The site on the Ysc84 actin-binding domain-containing protein from Silvimonas poses a problem of mixed chemistry. Aromatic rings on its strands and aliphatic side chains in its loops lie beside lysine, arginine and glutamate, so a binder has to cover nonpolar surface while accommodating charges of both signs. The binder here is a helical minibinder of 90 residues. All structures and binding outcomes described are computed predictions, and none comes from an experiment.

Target sequence: MKRFVWPALRWLAPTLVAVWLCSPAHAVNGSNIAEKRHTVDMNTRDLVDKLEKTDPELKAKIDQSVGFGAFTNGGMGILLPGGFGTGMVKTTGTDKKTYMRMFNTPSGWGTGIKTYSVVFVFKTQDGLESFLARGYTLSQYAVDAAKGTGKAAAEVLPGVWMYQLDAKGNVAPELTGKGVKFYLDQELN

Starting binder sequence: DKEKIEKLKKVSKEALEVAKKLQKEDPENKLVGYVKYYLKLAIKALDKGKLAVFEYILNSTEGFVEFLLDNEKGPIFLEKVKELKKIFDQ

Co-folded model of the target and the binder:
């Protein structure tokens, strides 16, 4: 049995491996900013994918919107009063992403929610643009408006709906966390 | 990097002195009090070389500064927070 293919295969294999190792070397060096953007992108993707299973109605509202916001708690805040989170706003039908931050004061910490996510659904372009330009501070009025509905959901600004989610991705039974602010991430944009 | 830590400490201490002055002028301003407290903790984290802890504290300090922007004392700290973030990301 001749091994003609065997010698030719061994000669070619080192060449193909070398070519593979030289290609896309420029993708190895990410900036700290690029890594932070990627983390927020992944957290947002994971949240939206989870909603397809846990709350397909909310997922449909996102899909029919002019844009949505997704925010997650940072998870390190046990040792310090207050809490820091990250998120983004995505404009529907575009690749435009605006990176943002979430922060709750110690008075907002009294929500009773240890780990949570927040989703915004923008029904109007004006609501989306207002949110991006000025951010938003969760008021007692919005908390009160959600009471008695059995869901942590409210129209917090004209054309802007806010949903508070638990760690499993379900809409919480009550909107809490007044003293929470959402604002532009100056570093990531 | 030792040079990066020293730059961060310098700017953090400058911001802390501003916060101390503002707190003396308005002792009942809890937001300025929180900024002061967090800047002290940020400096302690830098003294221990704990850059990841410093970054978390800085992000939380930024959160309090964002609430101060509603009270007109925020612009002073916003510039310091921007400077700290620039140095940290170098």
């Amino acid at each position: 049995m001749k091994r003609f293919v065997w010698p030719a295969l061994r000669w070619l294999a080192p060449t193909l491996v070398a070519v593979w190792l030289c290609s896309p070397a420029h993708a190895v060096n990410g900036s700290n900013i690029a890594e932070k953007r990627h983390t927020v992108d992944m957290n947002t993707r994971d949240l939206v994918d989870k909603l397809e299973k846990t709350d397909p109605e909310l997922k449909a509202k996102i899909d029919q919107s002019v844009g949505f916001g997704a925010f997650t708690n940072g998870g390190m805040g046990i040792l310090l009063p207050g809490g820091f989170g990250t998120g983004m706003v995505k404009t529907t039908g575009t690749d435009k992403k605006t990176y943002m931050r979430m922060f709750n004061t110690p008075s907002g910490w009294g929500t009773g929610i240890k780990t949570y996510s927040v989703v915004f659904v923008f029904k109007t372009q004006d609501g989306l643009e207002s949110f991006l330009a000025r951010g938003y501070t969760l008021s007692q009025y919005a908390v009160d408006a959600a009471k008695g509905t059995g869901k942590a959901a409210a129209e917090v600004l004209p054309g802007v709906w806010m949903y508070q989610l638990d760690a499993k991705g379900n809409v919480a039974p009550e909107l809490t966390g007044k003293g929470v602010k959402f604002y532009l991430d100056q570093e990531l944009n | 990097d030792k040079e990066k830590i020293e730059k961060l400490k310098k700017v953090s201490k400058e911001a802390l002195e501003v916060a101390k002055k503002l707190q003396k002028e308005d002792p009942e301003n809890k937001l300025v009090g929180y900024v002061k407290y967090y800047l002290k903790l940020a400096i302690k984290a830098l003294d221990k070389g704990k850059l990841a802890v410093f970054e978390y504290i800085l992000n939380s300090t930024e959160g309090f500064v964002e609430f101060l922007l509603d009270n007109e004392k925020g612009p002073i700290f916003l510039e310091k927070v921007k400077e700290l973030k620039k140095i940290f990301d170098q």

At the start, binder helix 2 places Tyr34 against target Pro106 and Tyr38 against target Leu80 and Pro81. From helix 3, Tyr56 lies along the same target loop as Tyr38, Phe64 and Phe67 meet target Phe103, and Glu55 and Glu62 form salt bridges with target Lys36 and Arg101, respectively. Each mutant is compared with the baseline, the best design so far, which at first is this starting sequence.

E55S, in helix 3, is computed to be neutral, and the baseline keeps Glu55. Serine gives up the salt bridge to target Lys36 and finds no lasting partner, while binder Asn59 loses its hydrogen bond to target Arg101. These polar links may contribute little on balance, as often happens when water competes for the same groups.

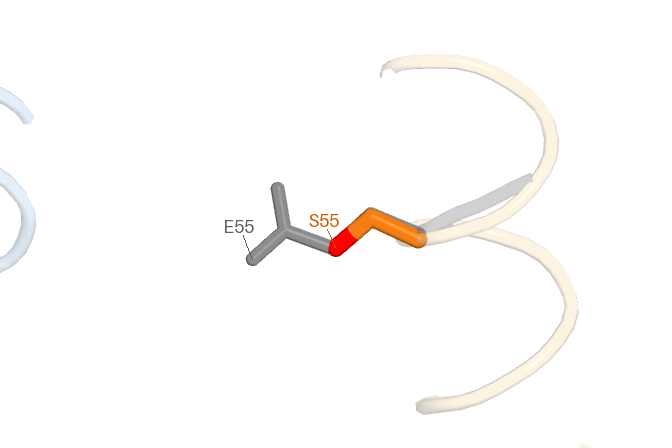
E55S, with the old binder laid onto the new pose, the old side chain gray and the new one orange; target residues, blue in close-ups, are too distant to be drawn here. Only one of the repeated predictions is pictured each time, with dashes for its possible hydrogen bonds; the text goes by what most predictions agree on, which may be fewer bonds.

Farther along helix 3, E66Y makes no appreciable computed difference and is not kept. Tyrosine rests on target Lys181 and Tyr183 as glutamate does, but the backbone hydrogen bond to Lys181 disappears. The pose shifts, and binder Asp89 loses its hydrogen bond to target Asn32. Any benefit from the ring may be offset by these losses.

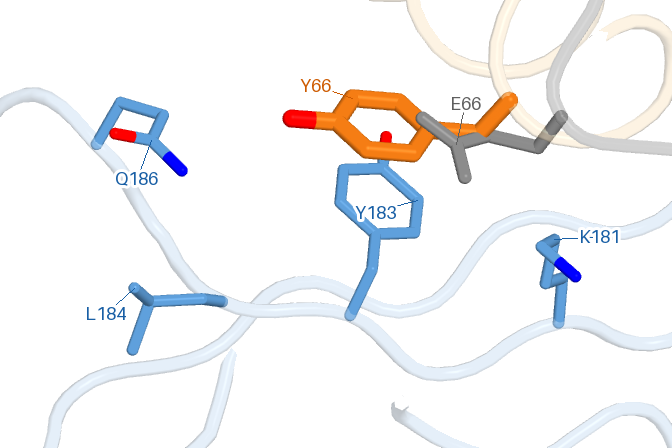
E66Y with target Lys181, Tyr183, Leu184 and Gln186.

The double mutant Y38F/F67Q is computed to be unfavorable and is set aside. In the baseline, binder Tyr38 hydrogen-bonds to the backbone of target Pro81, and binder Phe67 lies against target Phe103, Thr105, Gly179 and Lys181. The mutant has no reliably predicted pose. Removing the hydroxyl at 38 and making 67 polar could each hurt, but their effects cannot be separated.

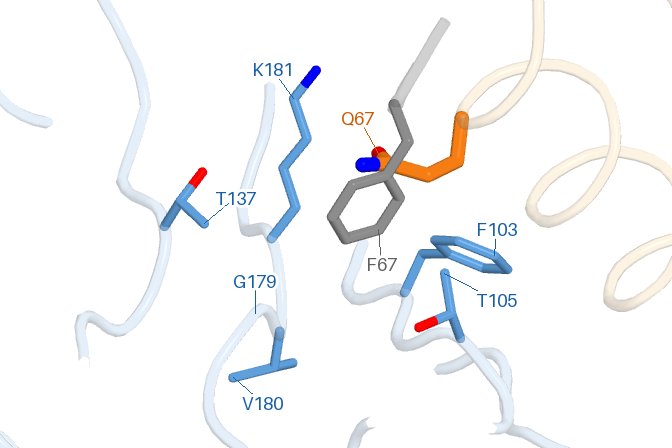
F67Q with target Phe103, Thr105, Thr137, Gly179, Val180 and Lys181.

E66M is computed to be favorable and becomes the baseline. Methionine keeps the contacts with target Lys181 and Tyr183, both on a strand, although the backbone hydrogen bond is lost. A flexible, nonpolar chain plausibly fits against the lysine's methylene groups and the tyrosine's ring better than either charged glutamate or a rigid aromatic does.

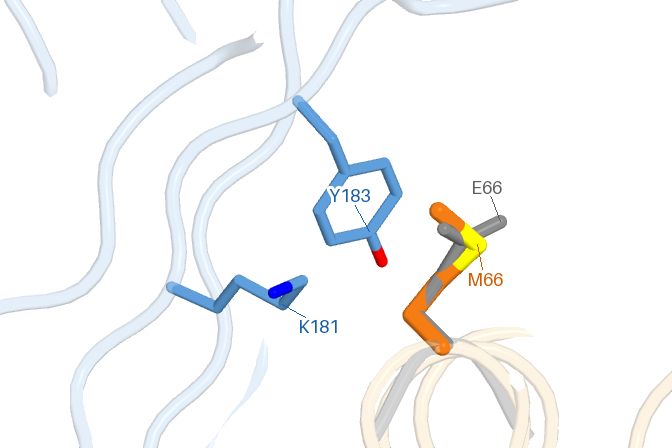
E66M with target Lys181 and Tyr183, the old binder laid onto the new pose.

In helix 2, the replacement L31V is computed to be unfavorable, so leucine stays. Neither side chain holds a persistent contact with the target, and the contacts therefore do not explain the result. The pose shifts, perhaps because beta-branched valine is less suited to a helix.

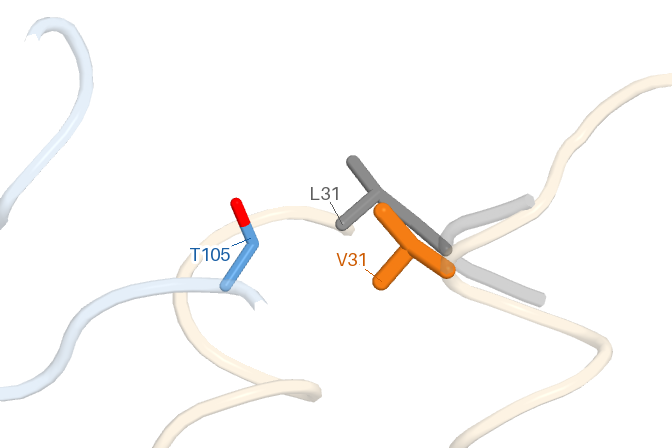
L31V with target Thr105.

K50N, in a binder loop, is computed to leave binding about the same and is not carried forward. Lysine has no stable partner on the target, whereas asparagine hydrogen-bonds to the backbone of target Trp20 in a shifted pose. The new bond may only repay the cost of taking its groups out of water.

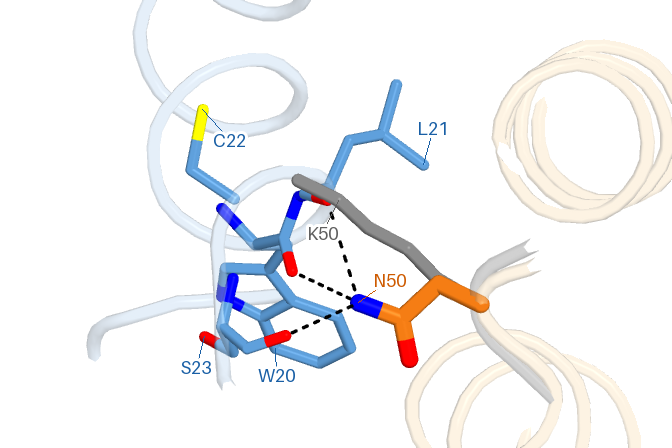
K50N with target Trp20, Leu21, Cys22 and Ser23, the old binder laid onto the new pose.

F67E is computed to be strongly unfavorable, and the baseline stands. The binder's phenyl ring sits among target Phe103, Thr105, Gly179, Val180 and Lys181, but with glutamate the binder cannot be placed with confidence. The likely reason is that a carboxylate is costly to bury on this largely nonpolar patch, even with a lysine nearby.

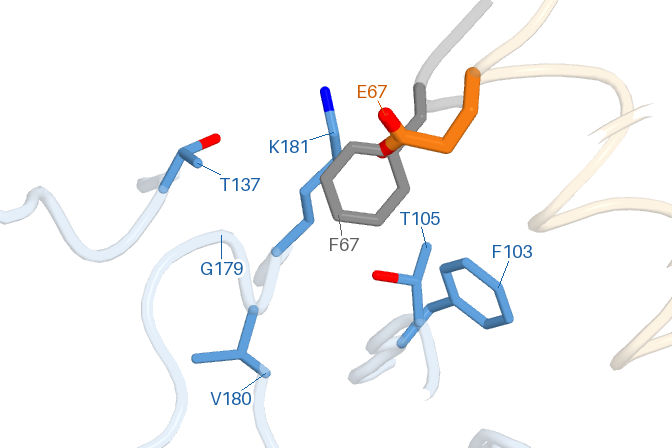
F67E with target Phe103, Thr105, Thr137, Gly179, Val180 and Lys181.

Made together in helix 3, A52G/M66I is computed to be unfavorable, and neither replacement is kept. Binder position 52 has no sustained target contact before or after, and isoleucine touches target Lys181 and Tyr183 just as methionine does, though the pose moves. Glycine may loosen the helix, or branched isoleucine may fit less well; this mutant does not distinguish the two.

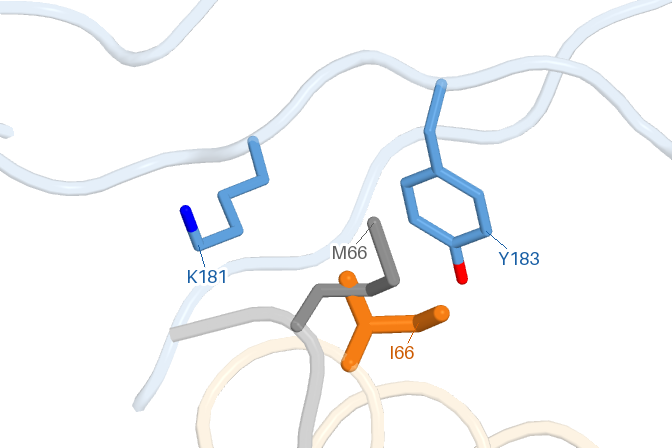
M66I with target Lys181 and Tyr183.

The mutant S60H is computed to be favorable and takes over as the baseline, retaining Met66. Serine, in the middle of helix 3, only grazes target Phe84 and Phe103. Histidine packs against target Leu80 and Phe103, which suggests that its ring fills space between the target's loop and strand that serine leaves open.

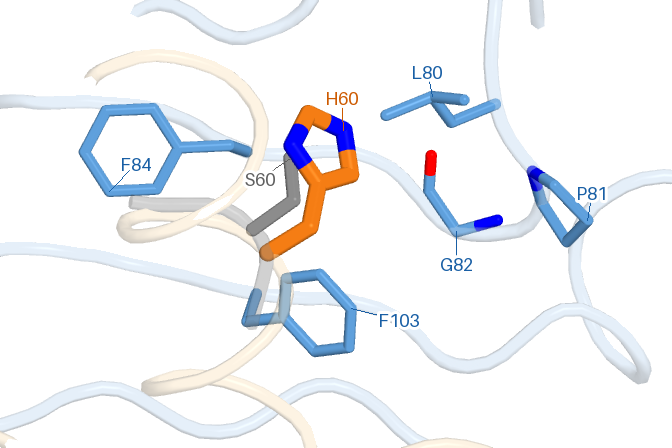
S60H with target Leu80, Pro81, Gly82, Phe84 and Phe103.

For F67L, the computed effect is strongly unfavorable, so Phe67 remains. Leucine still reaches target Phe103 and Lys181 but no longer covers Thr105, Gly179 or Val180. Elsewhere, binder Asp70 gains a hydrogen bond to target Thr137, and binder Asn59 comes off target Phe84. Hydrophobicity alone seems insufficient at 67, where the patch apparently needs a broad, flat ring.

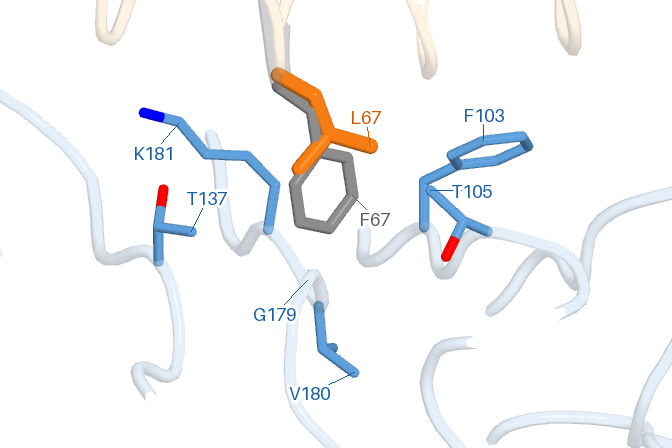
F67L with target Phe103, Thr105, Thr137, Gly179, Val180 and Lys181, the old binder laid onto the new pose.

Y38R/H60F is computed to be unfavorable by a wide margin and is dropped. Binder Arg38 keeps the contact with target Leu80 and the hydrogen bond to the Pro81 backbone, but stops packing against that proline. Binder Phe60 adds target Gly82, Gly83 and Phe84 to the histidine's contacts. Trading a ring on proline for a charge might outweigh the wider coverage, although neither replacement is tested alone.

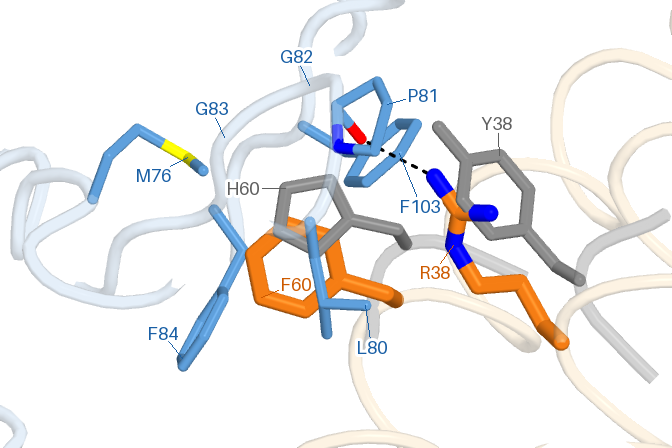
Y38R/H60F with target Met76, Leu80, Pro81, Gly82, Gly83, Phe84 and Phe103.

The replacement E55Y is computed to be highly unfavorable, leaving the baseline unchanged. Tyrosine exchanges the salt bridge with target Lys36 for a hydrogen bond to target Glu187. Binder Phe67 and Asp70 gain contacts with target Thr137, and binder Lys85 pairs with Glu187. Because serine loses the Lys36 bridge without penalty, the ring's bulk is the more plausible cause, though the contacts reveal no clear fault.

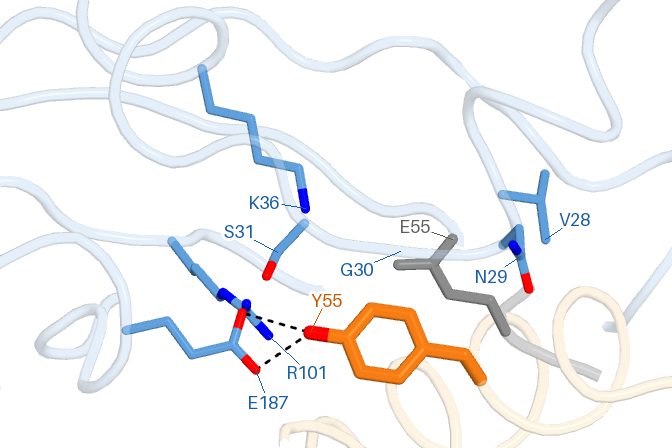
E55Y with target Val28, Asn29, Gly30, Ser31, Lys36, Arg101 and Glu187.

F64A, in helix 3, is computed to be favorable and joins His60 and Met66 in the baseline. Alanine keeps the contact with target Phe103 and gives up target Pro106. Binder Tyr38 trades target Leu80 for Phe103, while binder Val53 and Tyr56 pick up target Ile78. Removing the large ring appears to let neighboring side chains settle more comfortably against the target.

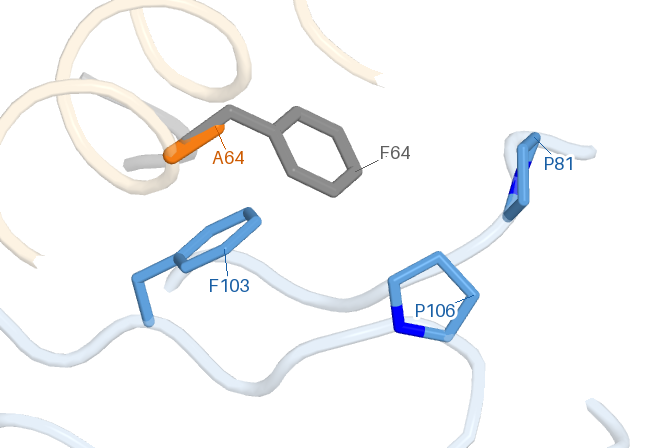
F64A with target Pro81, Phe103 and Pro106.

Adding a hydroxyl through F67Y is computed to be unfavorable, and phenylalanine is retained. Tyrosine still meets target Thr105, Thr137, Gly179 and Lys181 but loses Phe103 and Val180. In the shifted pose, binder Leu31 gains target Phe103 and Thr105, binder Tyr34 gains target Pro81, and binder Ile57 leaves target Leu80. The hydroxyl's need for room and a polar partner probably displaces the ring.

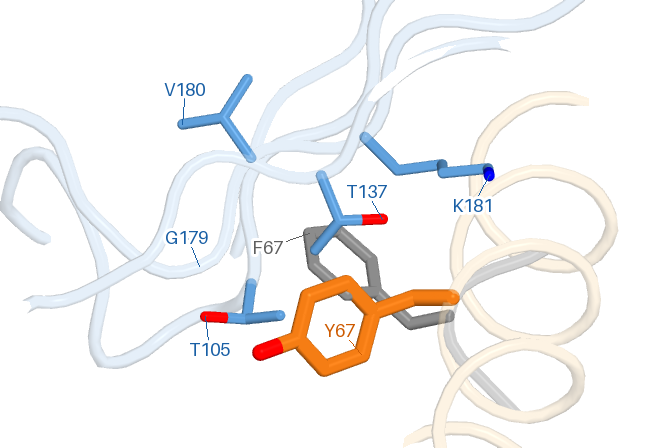
F67Y with target Thr105, Thr137, Gly179, Val180 and Lys181, the old binder laid onto the new pose.

In helix 4, D89N is computed to be neutral, so the baseline does not change. Asparagine preserves the backbone hydrogen bond to target Asn29 and removes a negative charge near target Glu187. Meanwhile, binder Val53 loses target Ile78, and binder Glu62 loses a hydrogen bond to target Tyr183. The relief of repulsion may be small, or cancelled by these losses.

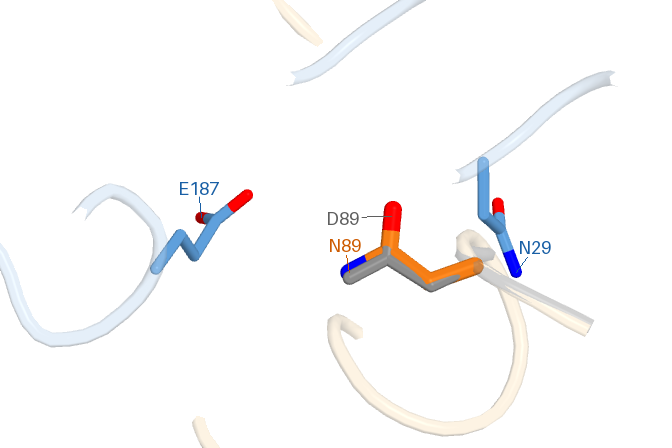
D89N with target Asn29 and Glu187, the old binder laid onto the new pose.

The H60Y mutant is computed to be on a par with the baseline, which keeps histidine. His60 here contacts target Leu80, Gly83, Phe84 and Phe103, and tyrosine adds Gly82. The pose shifts, separating binder Val53 from target Ile78 and binder Ile57 from target Leu80. A larger ring seems tolerated, which hints, without proving it, that Arg38 is the main liability in Y38R/H60F.

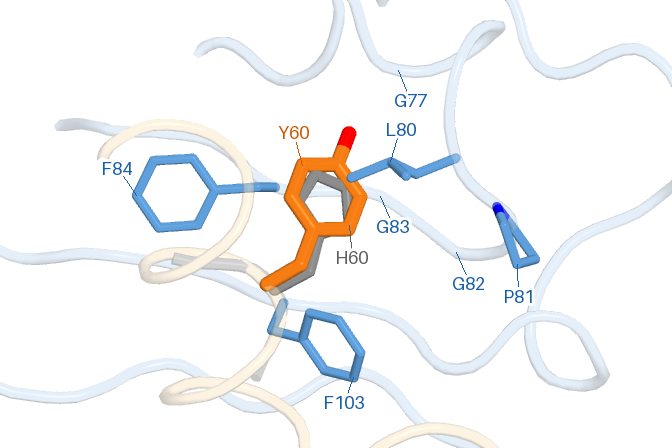
H60Y with target Gly77, Leu80, Pro81, Gly82, Gly83, Phe84 and Phe103.

F77L/D89N, both in helix 4, is computed to be favorable, and the pair enters the baseline. Binder position 77 has no lasting target contact with either side chain. Binder Asn89 sheds the charge and the hydrogen bond to target Asn29, only brushing target Ser31 and Glu187. Binder Leu31 and Tyr34 gain target Thr105 and Pro81, respectively, and binder Tyr56 hydrogen-bonds to the backbone of target Ile78. Binder Ile57, Glu62 and Phe67 lose their respective links to target Leu80, Tyr183 and Thr137. Since D89N alone is neutral, Leu77 seems to matter, perhaps by adjusting the binder's internal packing, but it may need Asn89 to do so.

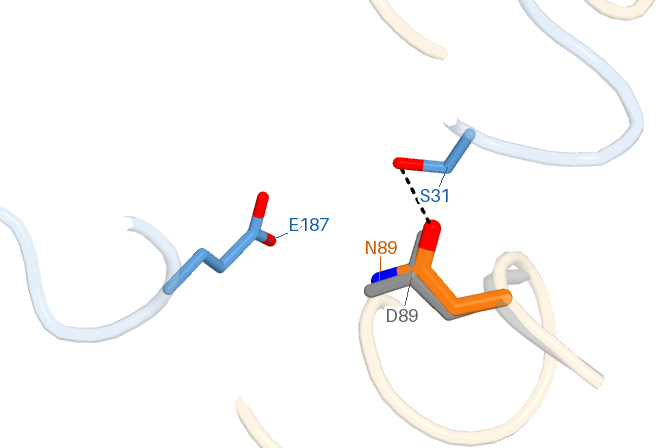
D89N with target Ser31 and Glu187, the old binder laid onto the new pose.

In helix 3, I57W is computed to be strongly unfavorable and is not adopted. Isoleucine makes only glancing contact with target Leu80, whereas tryptophan packs against it. The pose shifts, binder Tyr56 loses both its packing and its hydrogen bond with target Ile78, and binder His60 loses Leu80. The indole probably crowds its neighbors off this loop.

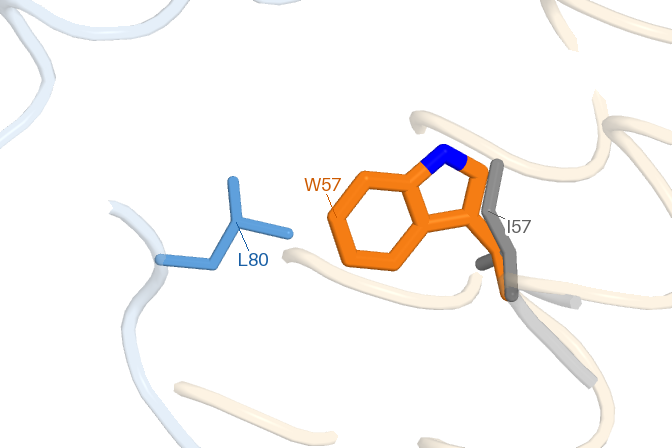
I57W with target Leu80, the old binder laid onto the new pose.

The best design overall is S60H/F64A/E66M/F77L/D89N. It is computed to be far more favorable than the start, and its interface is predicted with confidence.

Final binder sequence: DKEKIEKLKKVSKEALEVAKKLQKEDPENKLVGYVKYYLKLAIKALDKGKLAVFEYILNHTEGAVMFLLDNEKGPILLEKVKELKKIFNQ

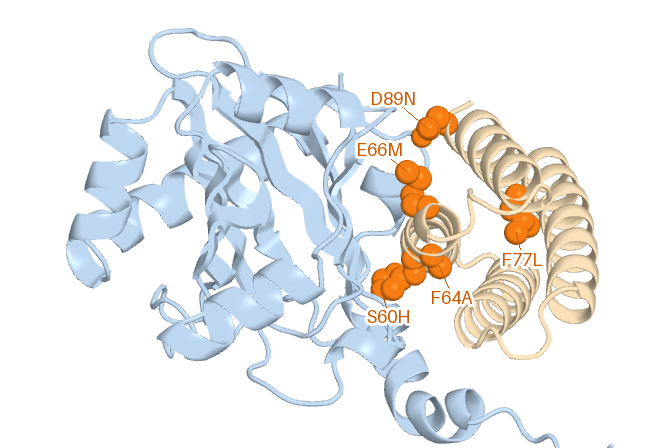
The whole final complex, with the target pale blue, the binder pale orange and the side chains that differ from the start as orange spheres.

The predictions favor a closely fitted, mostly nonpolar interface carried by binder helix 3 around target Phe103. The clearest preference is for phenylalanine at binder position 67, against target Phe103, Thr105 and Gly179 to Lys181; glutamate and leucine fare far worse there, and tyrosine also falls short. Position 60 favors a ring between target Leu80 and Phe103, with histidine and tyrosine about equal. With His60 present, position 64 does better with alanine than phenylalanine. Position 66 favors flexible methionine over target Lys181 and Tyr183.

Along the target loop from Ile78 to Pro81, the best model uses binder Tyr38 and Tyr56 to combine packing with hydrogen bonds to the target backbone, though neither is varied alone. It also pairs binder Glu55, Glu62 and Lys85 with target Lys36, Arg101 and Glu187, but serine serves as well at 55. Away from the center, the predictions prefer leucine to valine at binder position 31 and favor Leu77 together with Asn89. They argue against bulky aromatics at 55 and 57, and against judging a replacement by its own new contacts without checking what its neighbors lose.